Engineer: The target is a putative transcriptional regulator from Eubacteriales.

Target sequence: MMGEREKQYSGLISYQKLFEMMELRKVKKIDLRNKFNISPTIVRRLSNNENVSVDTIMYLCEILACQPGDLMEYIPESDISE

Starting minibinder: MKITIEIEGYVLMFWYDPEDNRYYVGFQDPKGNDVYIPFYDEKEAMDKAIEFYKLLLEFVKQQ

The two are predicted to dock like this:
Amino acid sequence: MMGEREKQYSGLISYQKLFEMMELRKVKKIDLRNKFNISPTIVRRLSNNENVSVDTIMYLCEILACQPGDLMEYIPESDISE
Amino acid sequence: MKITIEIEGYVLMFWYDPEDNRYYVGFQDPKGNDVYIPFYDEKEAMDKAIEFYKLLLEFVKQQ
Repeated sequence: MMGEREKQYSGLISYQKLFEMMELRKVKKIDLRNKFNISPTIVRRLSNNENVSVDTIMYLCEILACQPGDLMEYIPESDISE
Repeated sequence: MKITIEIEGYVLMFWYDPEDNRYYVGFQDPKGNDVYIPFYDEKEAMDKAIEFYKLLLEFVKQQ
């Protein structure tokens, strides 16, 4: 197999569902840092739909009592113009 | 170094991210809207953070 694989996707992962779940659970964005010790780098990435580790997703699932699919959605490039 | 100031539900943050070698100034309103500004230079980032802090204090005082 070839070494490191070049990016083969044109869409993005949206974390809008995460923030909606946080609202349902009455968890504020600042609580991620203050209560749950999630770094400001990670909070920034979530807010900007940037990459985070699966470990981060697992921890958020524990905090919010939910599944990964409740926190994230793949948006194909064709749908991003919204 | 990480700095967080929380006033009346607004949050101002300053920190260094070693993964992209940048300093960030972050701002969050009580509704959870946020913005993050990257800098390569620490002094520039700190100056901007101080600027935002002064503006935030002035804004809160007018509430």

Analyst: All structures and changes in binding here are computed, not measured.

Engineer: Weaker or stronger: the binder with K2D?

Analyst: Stronger, by prediction. Lys2, in a binder loop, rests against the target's Pro40, whereas Asp2 forms a salt bridge with the target's Arg33. The gain plausibly comes from replacing a positive charge near that arginine with a negative one. This variant becomes the incumbent, the design that the next swap builds on.

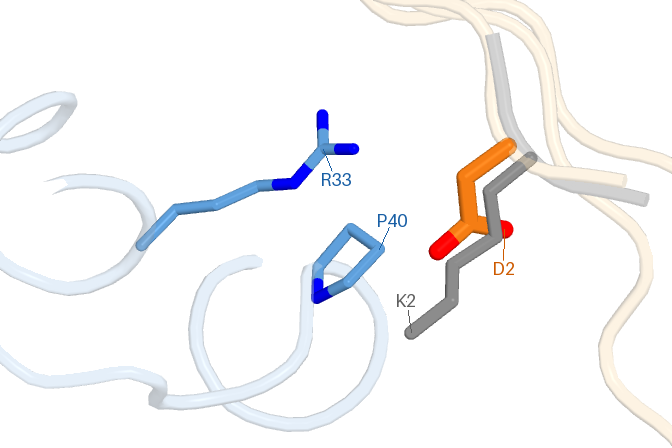
K2D beside target Arg33 and Pro40, with the old side chain in gray, the new one in orange and target residues in blue. These views use one predicted model apiece and draw its polar contacts as dashes; only those that persist from model to model count as bonds in the text.

Engineer: Does the D17Y variant lose affinity for the target?

Analyst: Yes, a great deal of predicted affinity is lost. Asp17, on the binder's second strand, sits against target Thr41 and pairs with target Arg44. Tyrosine removes the charge and adds bulk, and either could be responsible, but the variant cannot be placed reliably on the target. The incumbent keeps Asp17.

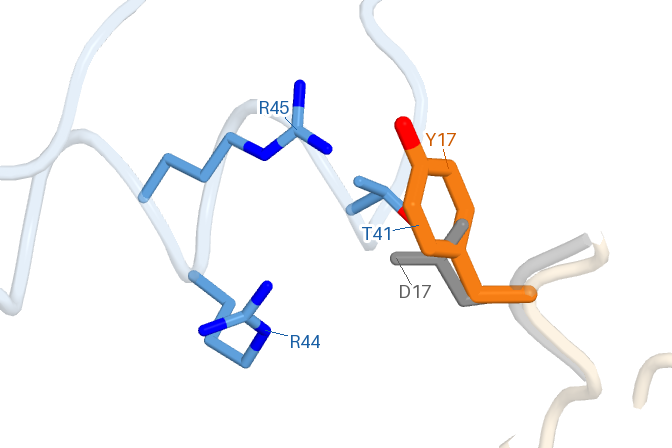
D17Y laid onto the earlier design's pose, with target Thr41, Arg44 and Arg45.

Engineer: How does binding shift, if at all, with M13Y+Y24D?

Analyst: It shifts sharply downward in the prediction. The binder's Met13, on strand two, only grazes target Arg33, while its Tyr24, on strand three, lies against target Arg44. The new contacts are uncertain. Losing an aromatic ring beside an arginine may be costly, but so may the bulkier residue at position 13. Neither swap is kept.

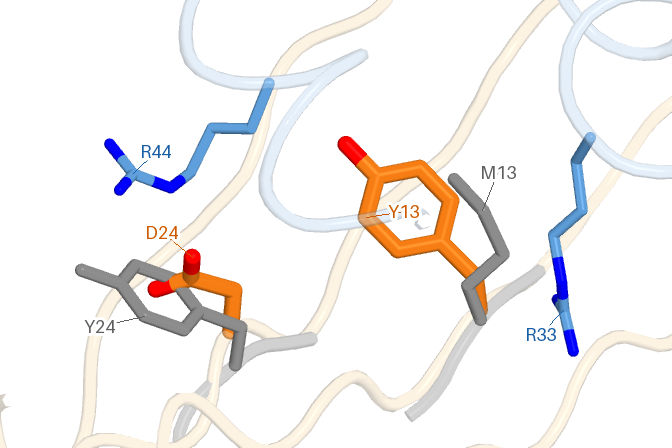
M13Y+Y24D laid onto the earlier design's pose, with target Arg33 and Arg44.

Engineer: Rate M13Q+D34L: helps, hurts, or neutral?

Analyst: It hurts predicted binding badly. Asp34, on the binder's fourth strand, lies against target Lys29, forms a salt bridge with it and hydrogen-bonds to target Ser47. A leucine side chain can make neither polar bond. That seems a likelier cause than changing the binder's lightly engaged Met13, though the swaps come together and no dependable arrangement emerges. The incumbent stands.

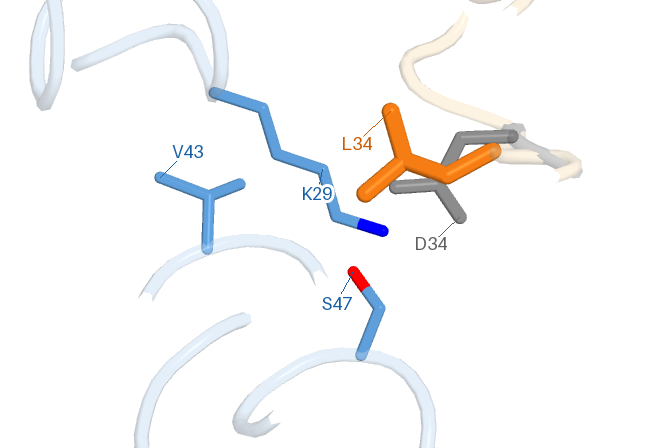
D34L laid onto the earlier design's pose, with target Lys29, Val43 and Ser47.

Engineer: Is D17L bad news for binding?

Analyst: Yes, the prediction is very bad news. Leucine cannot reproduce the salt bridge from binder Asp17 to target Arg44, and where the variant sits is unclear. Since an aromatic and an aliphatic replacement both fare so poorly, the small, negatively charged side chain is probably what matters. Asp17 stays.

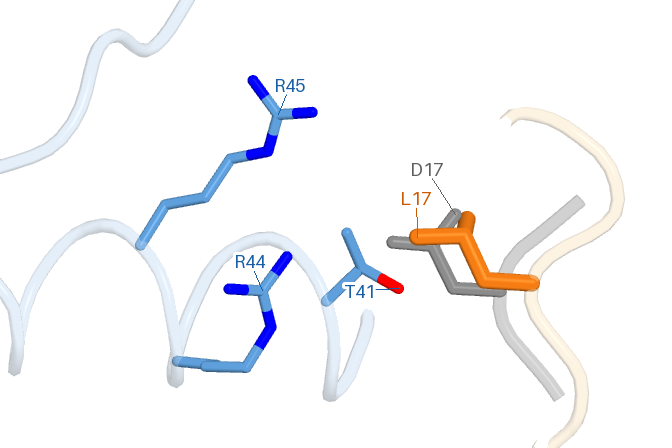
D17L with target Thr41, Arg44 and Arg45.

Engineer: Might the D17L+E19D variant be expected to bind the target more poorly?

Analyst: Yes, far poorer binding is expected. The binder's loop residue Glu19 pairs with target Arg45, and aspartate keeps that charge on a shorter arm. No trustworthy geometry shows whether it still reaches. D17L alone already brings a large predicted loss, so this says little about E19D except that it offers no rescue. Both are dropped.

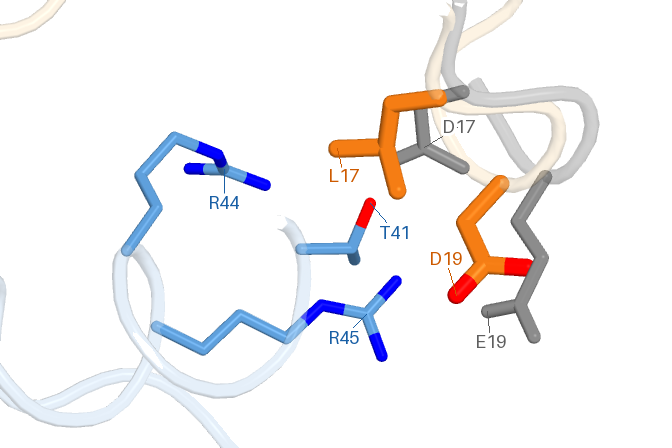
D17L+E19D laid onto the earlier design's pose, with target Thr41, Arg44 and Arg45.

Engineer: Is the binder with Q28D weaker or stronger?

Analyst: Neither, as modelled. Gln28, on the binder's third strand, only brushes target Lys29, Ile30 and Val43. Asp28 gains a salt bridge with target Arg33, while binder Glu6 settles against target Ile30 and binder Met13 against that arginine. However, the binder's Asp2 and Thr4 lose their bonds to the same arginine. It appears to trade partners for no net benefit, so the incumbent is unchanged.

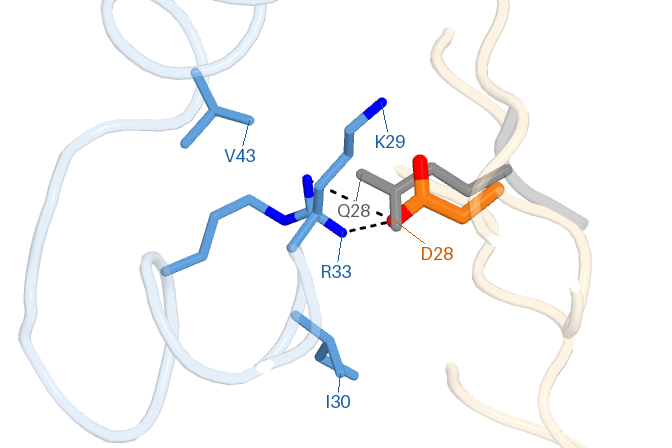
Q28D with target Lys29, Ile30, Arg33 and Val43.

Engineer: Does the T4V variant lose affinity?

Analyst: No, predicted affinity is preserved. Thr4, on the binder's first strand, hydrogen-bonds to target Arg33. Valine has a similar shape without the hydroxyl, and instead leans on target Ile30 and Arg33. Nonpolar contact seems to make up for the missing bond. With no clear gain, the incumbent retains Thr4.

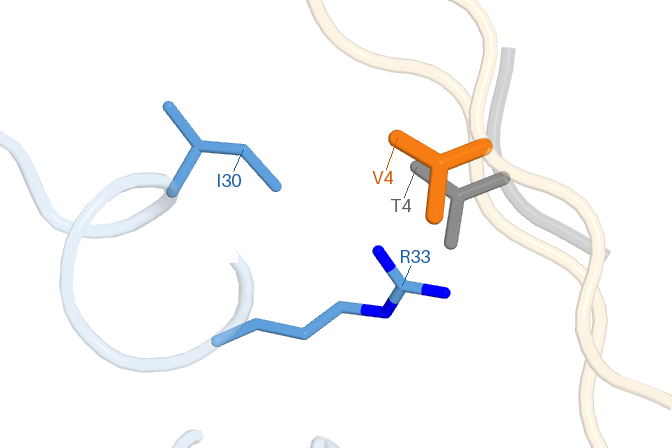
T4V with target Ile30 and Arg33.

Engineer: Which way, if any, does binding move with Q28E+Y36A?

Analyst: Computed binding moves downward. Binder Glu28 behaves like Asp28, pairing with target Arg33 amid the same gains and losses nearby. On the binder's fourth strand, Ala36 still touches target Arg44, but offers much less surface than Tyr36. Because Q28D is neutral, the missing ring is the likelier cause, although Y36A is not isolated. Neither swap carries forward.

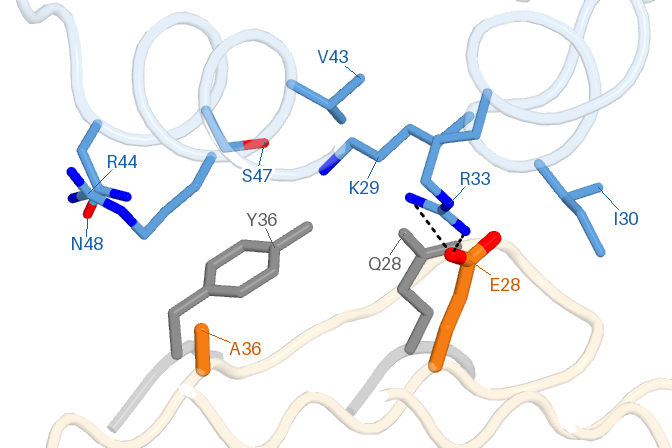
Q28E+Y36A with target Lys29, Ile30, Arg33, Val43, Arg44, Ser47 and Asn48.

Engineer: Does D34T help, hurt, or make no difference?

Analyst: It hurts, and the predicted loss is large. Threonine can hydrogen-bond, but lacks the charge that binder Asp34 offers target Lys29. The variant has no well-defined placement, so the fate of the bond to target Ser47 is unknown. This single swap suggests that polarity alone is not enough here, and the incumbent keeps its aspartate.

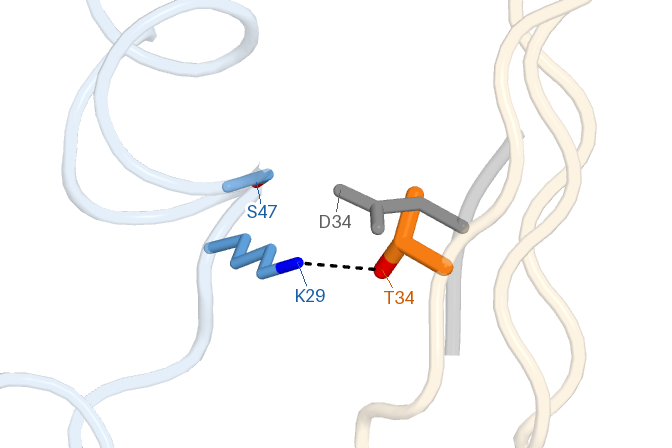
D34T with target Lys29 and Ser47.

Engineer: Is W15Y+E19Y bad news for the binder?

Analyst: Yes, it is predicted to bind far more weakly. Trp15, on the binder's second strand, covers target Pro40, Thr41 and Arg44 and hydrogen-bonds to that threonine. The variant shrinks this ring system and also removes the charge that binder Glu19 presents to target Arg45. Its position on the target is too uncertain to divide the blame. The incumbent holds.

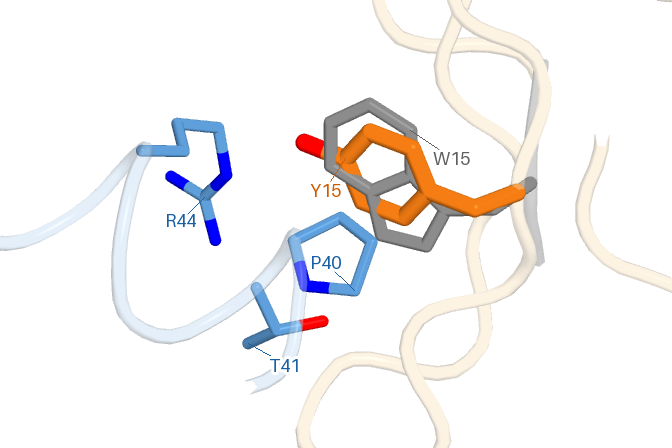
W15Y with target Pro40, Thr41 and Arg44.

Engineer: Should W15I+Q28M be expected to bind more poorly?

Analyst: No, it is expected to bind better. Binder Ile15 keeps contact with target Pro40 and Arg44 but gives up Thr41. Binder Met28 fits against target Lys29 and Ile30, which glutamine only skims. Elsewhere, binder Thr4 rests against target Arg33, and binder Glu6 gains a salt bridge to that arginine and a hydrogen bond to target Asn34. The binder's Asp2 and Glu19 lose their salt bridges. A better nonpolar fit may outweigh those losses, but neither swap can take the credit alone. Both join K2D in the new incumbent.

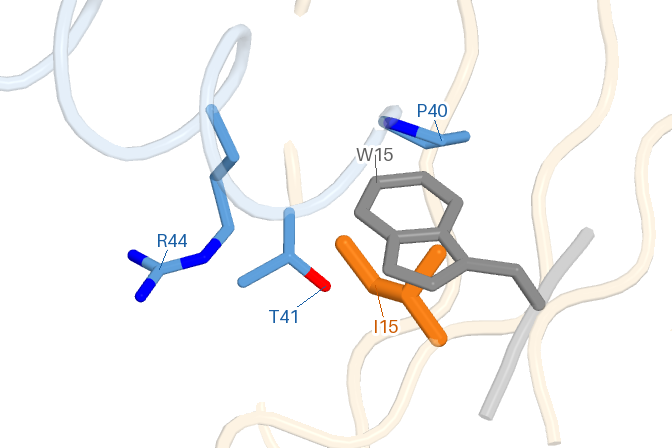
W15I with target Pro40, Thr41 and Arg44.

Engineer: Weaker or stronger with Y24Q?

Analyst: Much weaker, by prediction. Binder Gln24 touches target Arg44 just as Tyr24 does, so the contacts alone don't explain the drop. An aromatic face may support arginine's flat, charged group in a way that a flexible amide cannot. That would also fit the poor showing of the variant containing Y24D. Tyr24 stays.

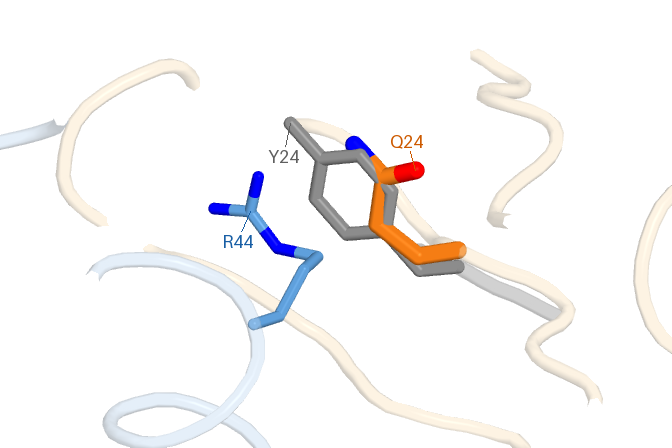
Y24Q with target Arg44.

Engineer: Is affinity lost with T4D?

Analyst: No, computed affinity is about the same. Binder Asp4 keeps threonine's contact with target Arg33, adds a salt bridge to it and reaches target Pro40. Binder Asp2 also gains a hydrogen bond to the backbone of target Thr41. The cost of drawing a charged group out of water may cancel these additions. The swap is not adopted.

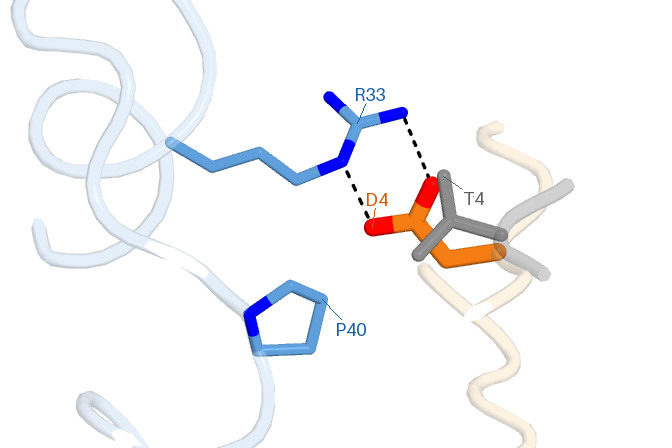
T4D with target Arg33 and Pro40.

Engineer: How does binding shift, if at all, with T4F?

Analyst: It shifts upward in the prediction. Where binder Thr4 meets only target Arg33, Phe4 spans target Ile30, Arg33 and Pro40. Binder Glu6 gives up its salt bridge to that arginine and lies against target Ile30. The ring probably covers this largely nonpolar patch more fully than the smaller side chains do. T4F enters the incumbent.

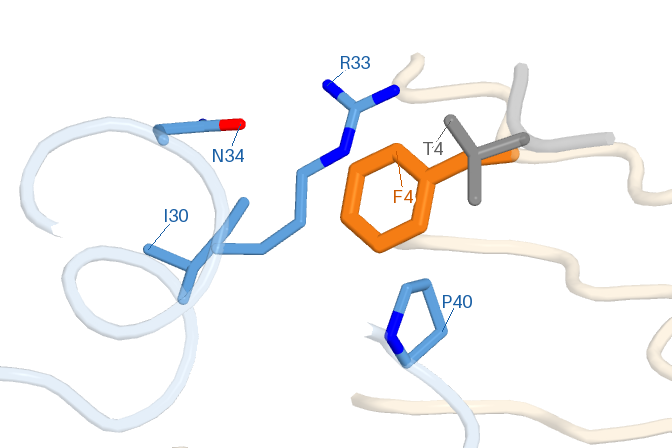
T4F with target Ile30, Arg33, Asn34 and Pro40.

Engineer: Rate F4V+A49F: helps, hurts, or neutral?

Analyst: Neutral, as modelled. Binder Val4 keeps contact with target Arg33 and Pro40 but loses Ile30, while binder Glu6 regains its salt bridge to the arginine. Position 49, in the binder's helix, makes no lasting target contact as either alanine or phenylalanine. The restored bridge or an indirect effect of A49F might offset the lost ring, so the case for phenylalanine at position 4 carries some doubt. The incumbent remains.

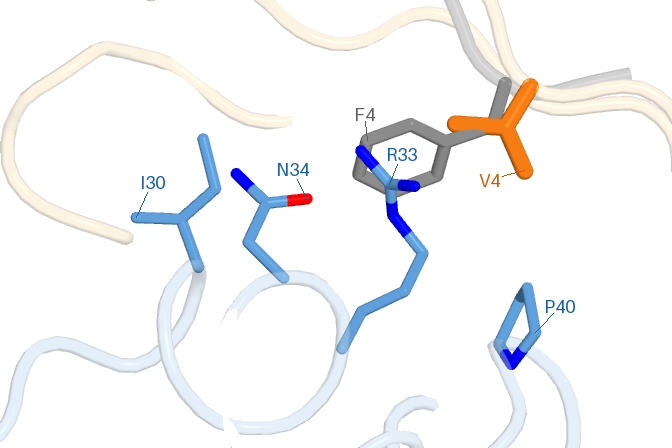
F4V with target Ile30, Arg33, Asn34 and Pro40.

Engineer: Which design comes out best overall?

Analyst: The incumbent carrying K2D+T4F+W15I+Q28M. It is predicted to bind far better than the starting design, and its interface is modelled with confidence.

Final sequence: MDIFIEIEGYVLMFIYDPEDNRYYVGFMDPKGNDVYIPFYDEKEAMDKAIEFYKLLLEFVKQQ

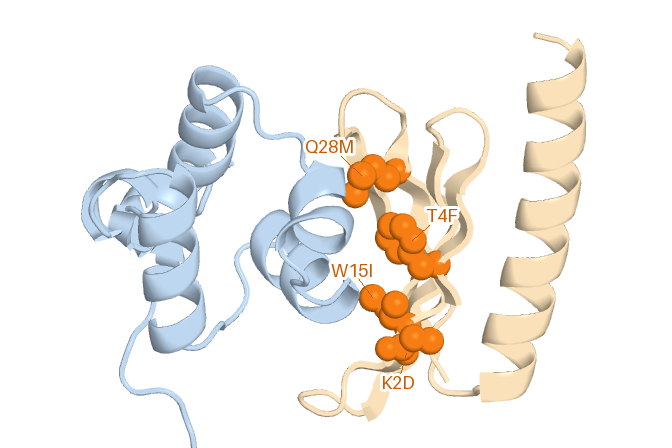
The whole final complex, with the target in pale blue, the binder in pale orange and the side chains that differ from the start as orange spheres.

Engineer: What does this target want from a binder?

Analyst: The predictions favor a sheet that meets the target's basic residues with well-placed acids. Binder Asp17 pairs with target Arg44 and Arg45. Binder Asp34 engages target Lys29 and Ser47, and the backbone of binder Gly32 also bonds to that lysine. Every variant that replaces either aspartate ranks far lower. Aromatic rings beside target Arg44 are favored too, clearly at binder Tyr24 and more tentatively at Tyr36.

Around those anchors, the predictions favor nonpolar contact with target Ile30 and Pro40 and the neighboring lysine and arginine side chains. The binder's Phe4, Val11, Ile15 and Met28 supply it, although Ile15 and Met28 are supported only as a pair and position 4 tolerates smaller residues. At binder position 2, aspartate is preferred to lysine, even though its salt bridge is absent from the final model.

They argue against neutralizing the anchoring aspartates or stripping the rings beside target Arg44. They also give no reward for further acids near target Arg33, where a new salt bridge from binder position 4 or 28 brings no predicted gain.